The binder covers a patch of short helices and proline-rich loops, dotted with acidic side chains, on chain B of anaerobic dimethyl sulfoxide reductase from Haemophilus influenzae.

Target sequence: MEQYGFYFDSERCTGCKTCELACKDYKDLGTEVNFRRIYEYTGGQWNQQADGCWHQNIFAYYMSISCNHCADPACTKVCPTGAMHKNADGFVIVNEEICIGCRYCHMACPYDAPQYDAQKGHMTKCDGCYSRVKSGQKPICVDACPLRALDFAPIDELRTKYGTQASIAPLPPTDITQPNLVVKPNKYARLSGDTSGFLGNPREV

Starting sequence of the 75-residue helical minibinder: GLSPEDRRKLVALLEHKMRIYGEIHPDPERIKRMLRVILMQMDVKNLEEAYEKAEELYKKGASAEEIVEAAEEIQ

Backbone model:
């Protein structure tokens, strides 16, 4: 079975949110529901040097992230009804008809990918744009990125082409869920677990 | 109990969430809900006692490993 995954280039991404907005429009998401989100990770400080001058090493970079359709998904393990499941094509999908809205999947997911839809009373999440992919198209977020910072393809092809790096701060360690994700790190990227930075956009994620 | 691998993953998950929502972007209510979800996955006899202990340890600054270990000891 061929497993698809995402590629994200943190060096190219400018945080413009085009991918996020395209997803909301295509999926007809409510104002409070976002599948793809842009995390701004920032850090550094002003330092006074021995010469009395101030120098700065401030940095910022972005992570566009959605559900990673993981090989070992935590969200399916905690779902009490089986609504959250991985299908035969390797996509993690919510059966909204049997979901009870408990939000356990959101809490268990290290990426916070499942989202609660308060109007409908159930969980929802990125489905990898399954219908587009089955018809030979790319997910809408991939097609929408003006800097071509995103791709979606068989994960082994992405790993062959771009390498196996799958996490930079603020993302979690990859061994929790084994995400189907490849990340090209920004030149300032910190490793997963870094505490020297902070989210520059906490209200937006 | 949990297999050694599943336990390690729960500790790593808790550690990550505590870092993000306890240090980088403080959200103590999200941590409380996440503690319940973690403890529900552990085979503990008294979930409420385990949760009370876990929350107490979290407030005292215990590590993710210490919190999971303490929950495992609840009979």
């Amino acid at each position: 079975m061929e497993q698809y995954g995402f590629y994200f280039d943190s060096e190219r991404c400018t945080g413009c949110k085009t991918c996020e907005l395209a997803c909301k429009d295509y999926k007809d998401l409510g104002t409070e529901v976002n599948f793809r989100r842009i995390y701004e990770y920032t850090g550094g400080q002003w330092n006074q040097q021995a010469d009395g001058c101030w120098h700065q090493n401030i940095f910022a970079y972005y992570m566009s992230i959605s559900c990673n359709h993981c090989a070992d998904p935590a969200c399916t393990k905690v779902c009490p009804t089986g609504a959250m499941h991985k299908n035969a094509d390797g996509f993690v999908i919510v059966n909204e008809e049997i979901c009870i809205g408990c939000r356990y999947c959101h809490m268990a997911c290290p990426y916070d990918a499942p989202q609660y839809d308060a109007q409908k009373g159930h969980m929802t999440k990125c489905d990898g744009c399954y219908s587009r992919v089955k018809s030979g198209q790319k997910p809408i977020c991939v097609d929408a990125c003006p800097l071509r910072a995103l791709d979606f393809a068989p994960i082994d092809e992405l790993r062959t082409k771009y390498g196996t790096q799958a996490s930079i701060a603020p993302l979690p360690p990859t061994d929790i869920t084994q995400p189907n994700l490849v990340v090209k790190p920004n030149k300032y990227a910190r490793l997963s677990g870094d505490t020297s930075g902070f989210l520059g956009n906490p209200r937006e994620v | 109990g949990l297999s050694p691998e599943d336990r390690r993953k729960l500790v790593a998950l808790l550690e990550h969430k505590m870092r993000i929502y306890g240090e980088i972007h403080p959200d103590p209510e999200r941590i409380k809900r996440m503690l319940r979800v973690i403890l529900m996955q552990m085979d503990v006899k008294n979930l409420e006692e385990a949760y009370e202990k876990a929350e107490e340890l979290y407030k005292k600054g215990a590590s993710a490993e210490e919190i999971v270990e303490a929950a495992e000891e609840i009979q």

All structures and changes in binding described here are predicted, not measured. Each candidate modifies the working design, the best so far. Residues belong to the binder unless marked as the target's.

## D6W+A12L

In what direction, if any, would D6W+A12L move predicted binding? Upward. In helix 1, D6 only grazes target K77, whereas the broad ring of W6 lies against target A74, K77 and V78. L12 keeps alanine's contact with target I176. Burying more nonpolar surface plausibly helps, and both substitutions enter the working design.

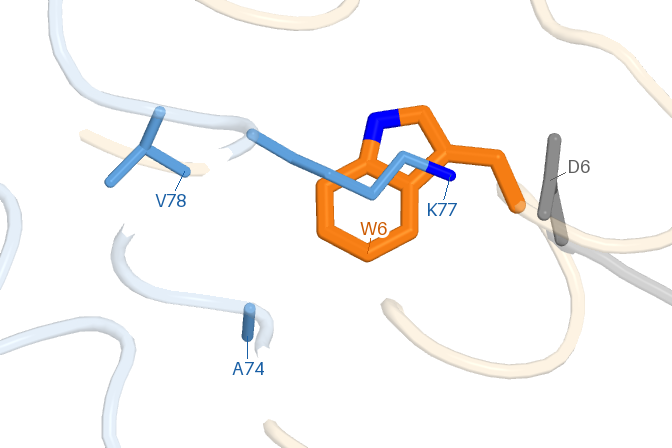
D6W is shown with the old side chain in gray, the new in orange, and target A74, K77 and V78 in blue. These views use one predicted model apiece and draw its polar contacts as dashes; the description keeps to bonds found in a majority of the models.

## L12R+V37S

How would you describe the predicted impact of L12R+V37S? Strongly negative. R12 leaves target I176 and pairs with target D175, which loses its salt bridge to R8. In helix 2, S37 stays against target Y104 and M107 and adds hydrogen bonds to the target backbone. These polar contacts may be poor compensation for two hydrophobic side chains.

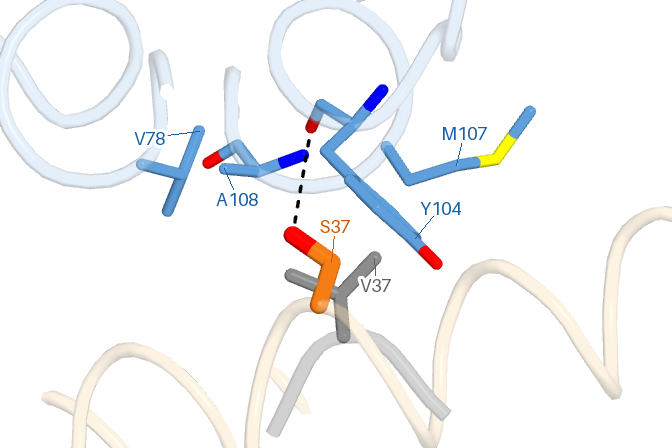
V37S is shown with target V78, Y104, M107 and A108.

## W6E+H16S+K17L

What's the computed effect of W6E+H16S+K17L, in brief? Very negative. No reliable bound arrangement emerges, so only the old contacts offer clues. The W6 ring is gone, as is the H16 ring beside target P110 and P172. Leucine also cannot reproduce K17's salt bridge to target D112 or its hydrogen bonds to the backbone of target M107 and C109.

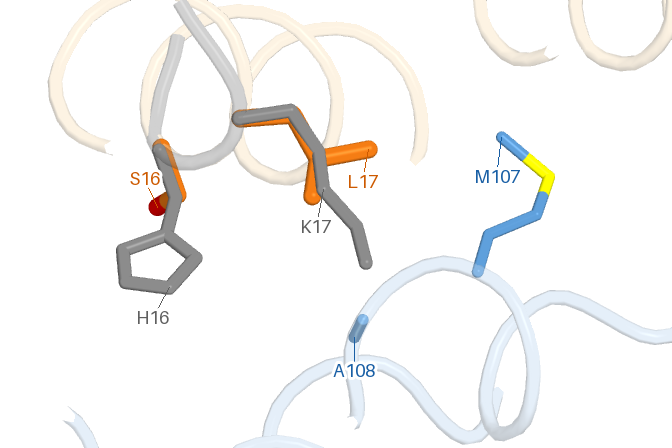
K17L and H16S appear near target M107 and A108, with the old binder laid onto the new pose.

## W6E+R19F

Is W6E+R19F expected to disrupt association with the target? Yes, it weakens. E6 holds none of tryptophan's contacts. Further along helix 1, R19 rests against target G193 and T195, while F19 merely brushes target G197. Either loss could explain the decline.

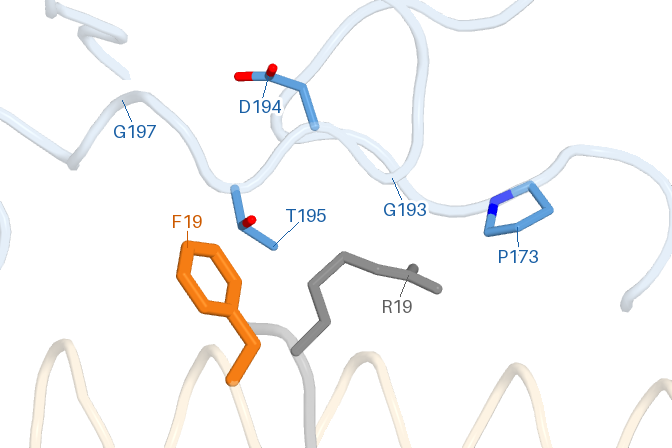
R19F is shown with target G193, T195 and G197.

## L13W+H16F

Is L13W+H16F harmful or helpful to the modelled complex? Very harmful. The binder can no longer be placed with confidence. L13 fits among target A108, P110 and I176, where tryptophan may be too bulky. Phenylalanine cannot make H16's hydrogen bond to the backbone of target P110, and this candidate does not separate the two effects.

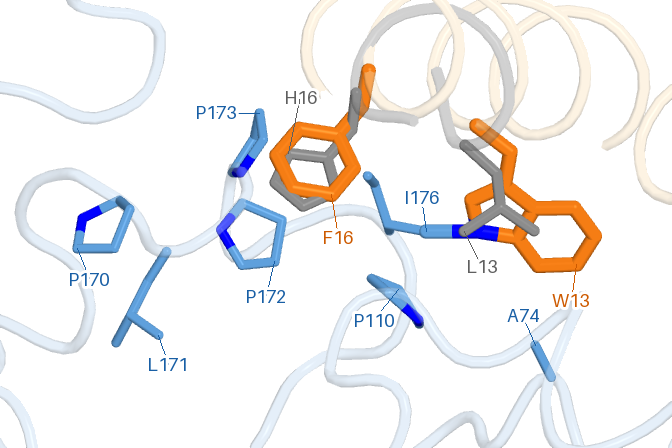
H16F and L13W are shown with target P110, P172 and I176.

## L13V+K17L

Which way, if any, would L13V+K17L move predicted binding? Sharply downward. No dependable complex is found. Valine shortens the nonpolar side chain at 13, while leucine removes the charge facing target D112. Both candidates containing K17L fare badly, which suggests the lysine matters, though neither isolates it.

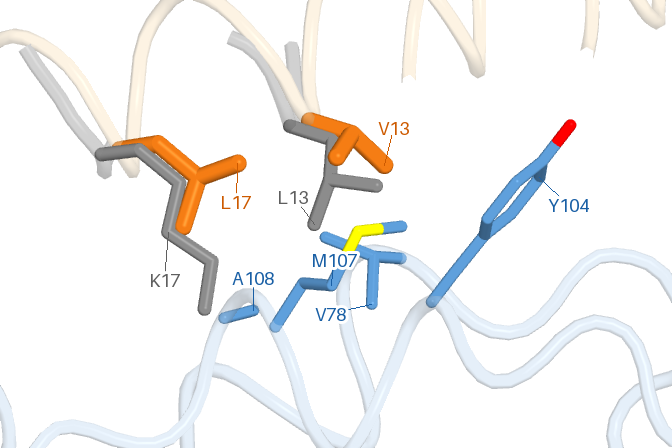
L13V and K17L appear with target V78, Y104, M107 and A108, with the old binder overlaid on the new pose.

## K9Y+L12R

How would you describe the expected impact of K9Y+L12R? Strongly negative. In helix 1, position 9 trades a salt bridge with target D72 for contacts with target A74, I176 and T177. As before, R12 pairs with target D175, R8 loses that partner, and W6 slips off target A74 and V78. The repetition suggests that arginine at 12 unsettles its neighbors.

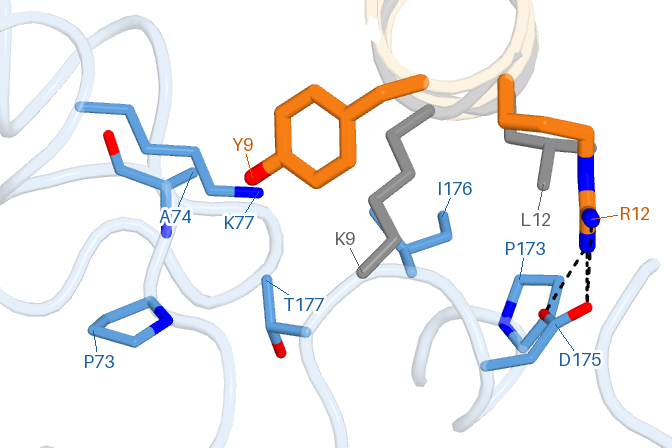
K9Y and L12R are shown with target A74, D175, I176 and T177.

## H25R+M40K

What's the predicted effect of H25R+M40K? Positive. In the loop after helix 1, R25 keeps histidine's contacts with target L199 and P202 and adds hydrogen bonds to the backbone of target P202 and V205. In helix 2, K40 meets target Y104 more lightly than methionine does. Arginine's reach may help, but the gain belongs to the pair, and both join the working design.

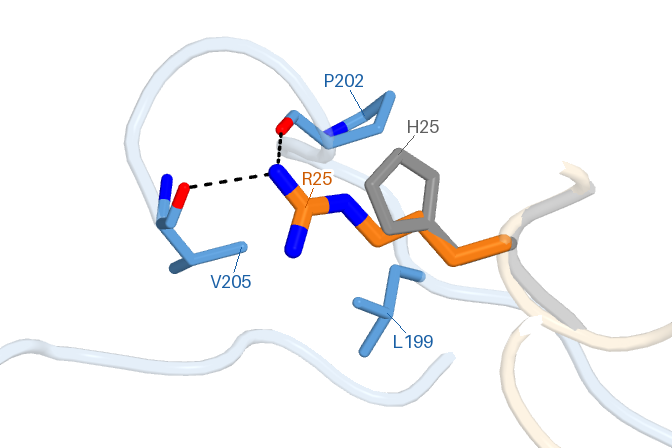
H25R is shown with target L199, P202 and V205.

## L35F+M42Y

Does L35F+M42Y disrupt the modelled association? No, it is essentially unaffected. Neither helix 2 position has a lasting target contact before or after, which probably explains why aromatic rings add nothing. The pair is not kept.

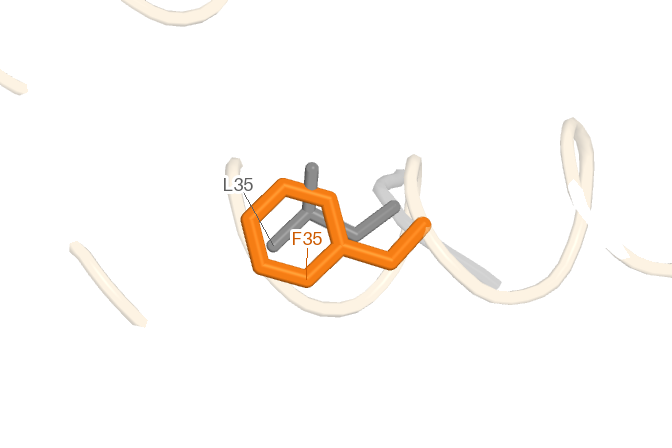
L35F is shown with no target residue near enough to draw.

## R8H+R30E

Is R8H+R30E harmful or helpful to the predicted complex? Neither; roughly neutral. H8 loses the salt bridge to target D175. In helix 2, E30 gives up arginine's salt bridge to target D112 and hydrogen bond to target H106. These links appear dispensable, perhaps because water competes for them. The working design stands.

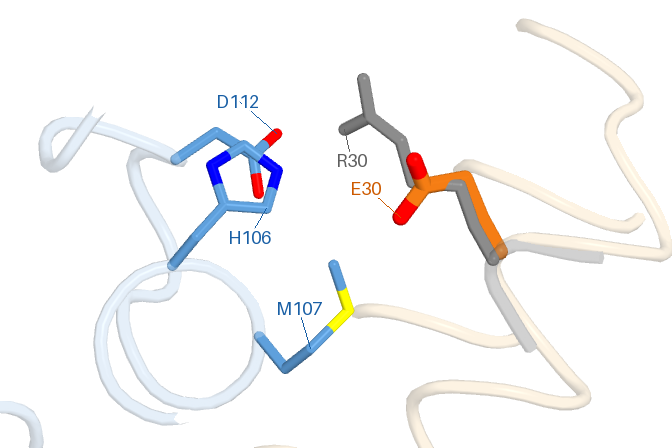
R30E is shown with target H106, M107 and D112.

## L12A+R33Q

In what direction would L12A+R33Q move computed binding? None; it stays about level. A12 still touches target I176, and Q33 in helix 2 lies against target M107 as arginine does. The shorter side chains seem sufficient, but the candidate is not adopted.

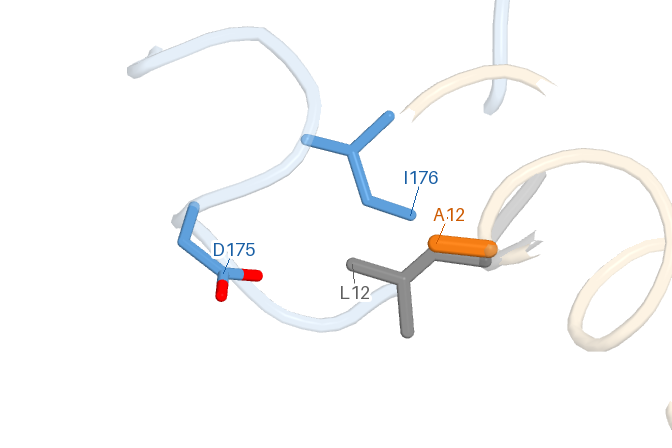
L12A is shown with target D175 and I176.

## I20F+R33Q+L47P

How would you describe the predicted impact of I20F+R33Q+L47P? Slightly positive. Late in helix 1, I20 touches target P170, while F20 also reaches target Y39 and L199. Q33 stays against target M107, and position 47 in helix 3 has no stable target contact either way. Fuller coverage of a nonpolar patch is a plausible cause, though not isolated. All three enter the working design.

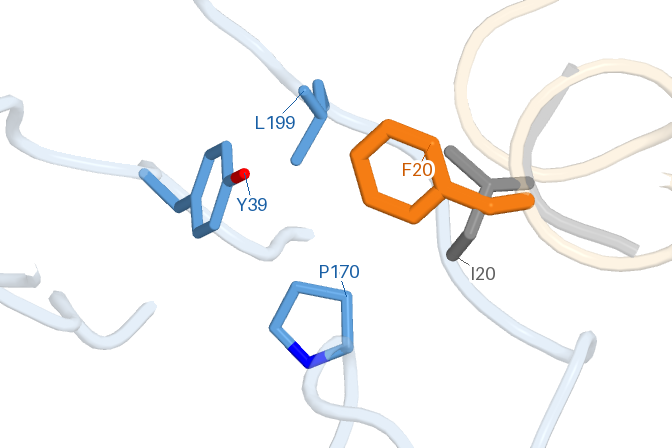
I20F is shown with target Y39, P170 and L199.

## K9N+L13I+H16F

What's the modelled effect of K9N+L13I+H16F? Neutral. N9 replaces the salt bridge to target D72 with a hydrogen bond, and I13 keeps target I176 while exchanging target P110 for A108. F16 loses a hydrogen bond but nestles against target P110, L171 and P172. Its tolerance here points to tryptophan as the likelier problem in L13W+H16F. None is retained.

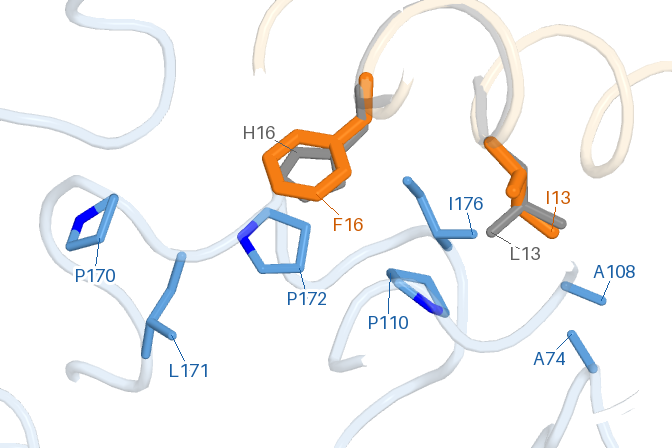
H16F and L13I are shown with target A108, P110, L171, P172 and I176.

## W6D+M34L

Is W6D+M34L predicted to disrupt association? No, it hardly changes. D6 swaps the ring's contacts for a salt bridge with target K77, and position 34 in helix 2 moves from target A108 to M107. The charge pair may offset the lost packing, so tryptophan seems optional here. The working design is unchanged.

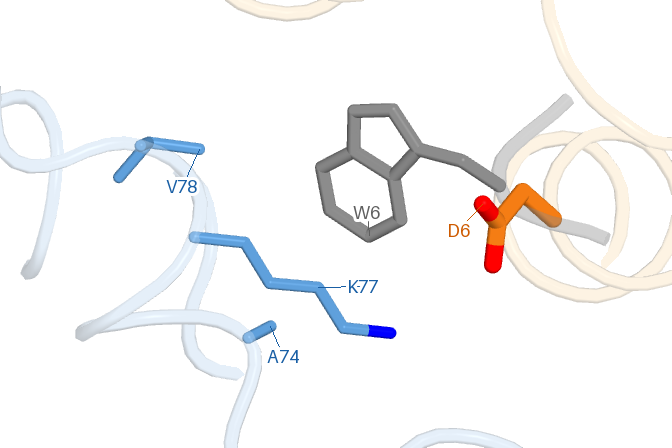
W6D is shown with target A74, K77 and V78.

## R25H+Q33R

Is R25H+Q33R harmful or helpful to the computed complex? Neither, roughly. H25 lets go of target L199 and P202. R33 gains a hydrogen bond to the backbone of target C102 but approaches the like-charged target R103. The binder also shifts on the target, and the contacts do not clearly explain the even result. Neither reversal is kept.

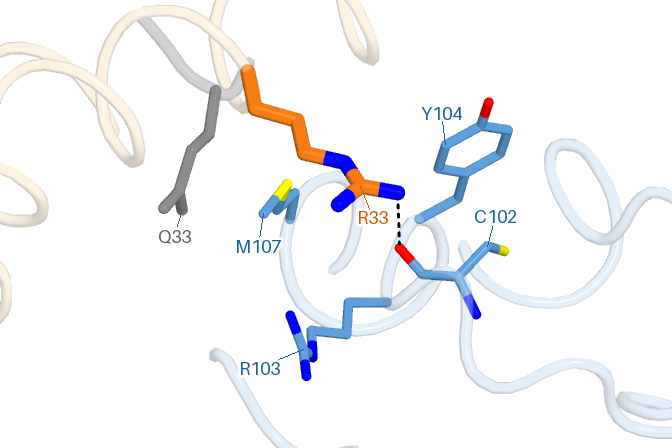
Q33R is shown with target C102, R103, Y104 and M107.

## What the target wants

The best design carries D6W+A12L+I20F+H25R+R33Q+M40K+L47P. It is predicted to bind far better than the start, with a confidently modelled interface.

Final sequence: GLSPEWRRKLVLLLEHKMRFYGEIRPDPERIKQMLRVILKQMDVKNPEEAYEKAEELYKKGASAEEIVEAAEEIQ

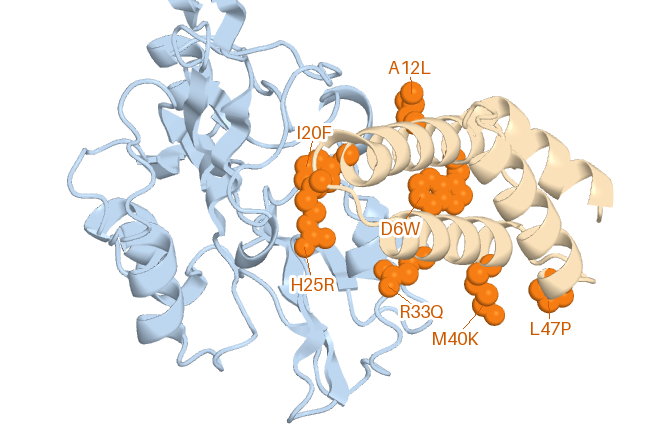
The final complex shows the target in pale blue, the binder in pale orange, and the substituted side chains as orange spheres.

The predictions favor an interface built around helix 1, though substitutions always come in groups, so each position's role is inferred. They favor leucine or isoleucine at 13, a ring at 16 against target P110 and P172, and lysine at 17 for target D112 and the nearby backbone. Alanine or leucine suits position 12 beside target I176, and valine suits 37 against target Y104 and M107.

Toward the edges, W6, F20 and R25 accompany predicted gains, offering nonpolar cover or hydrogen bonds to the target backbone. W6 and R25 can each revert, alongside another substitution, at little cost. Candidates with arginine at 12, leucine at 17, tryptophan or valine at 13, serine at 16 or 37, glutamate at 6 or phenylalanine at 19 are disfavored, and larger side chains at 35 and 42, off the interface, bring no predicted benefit.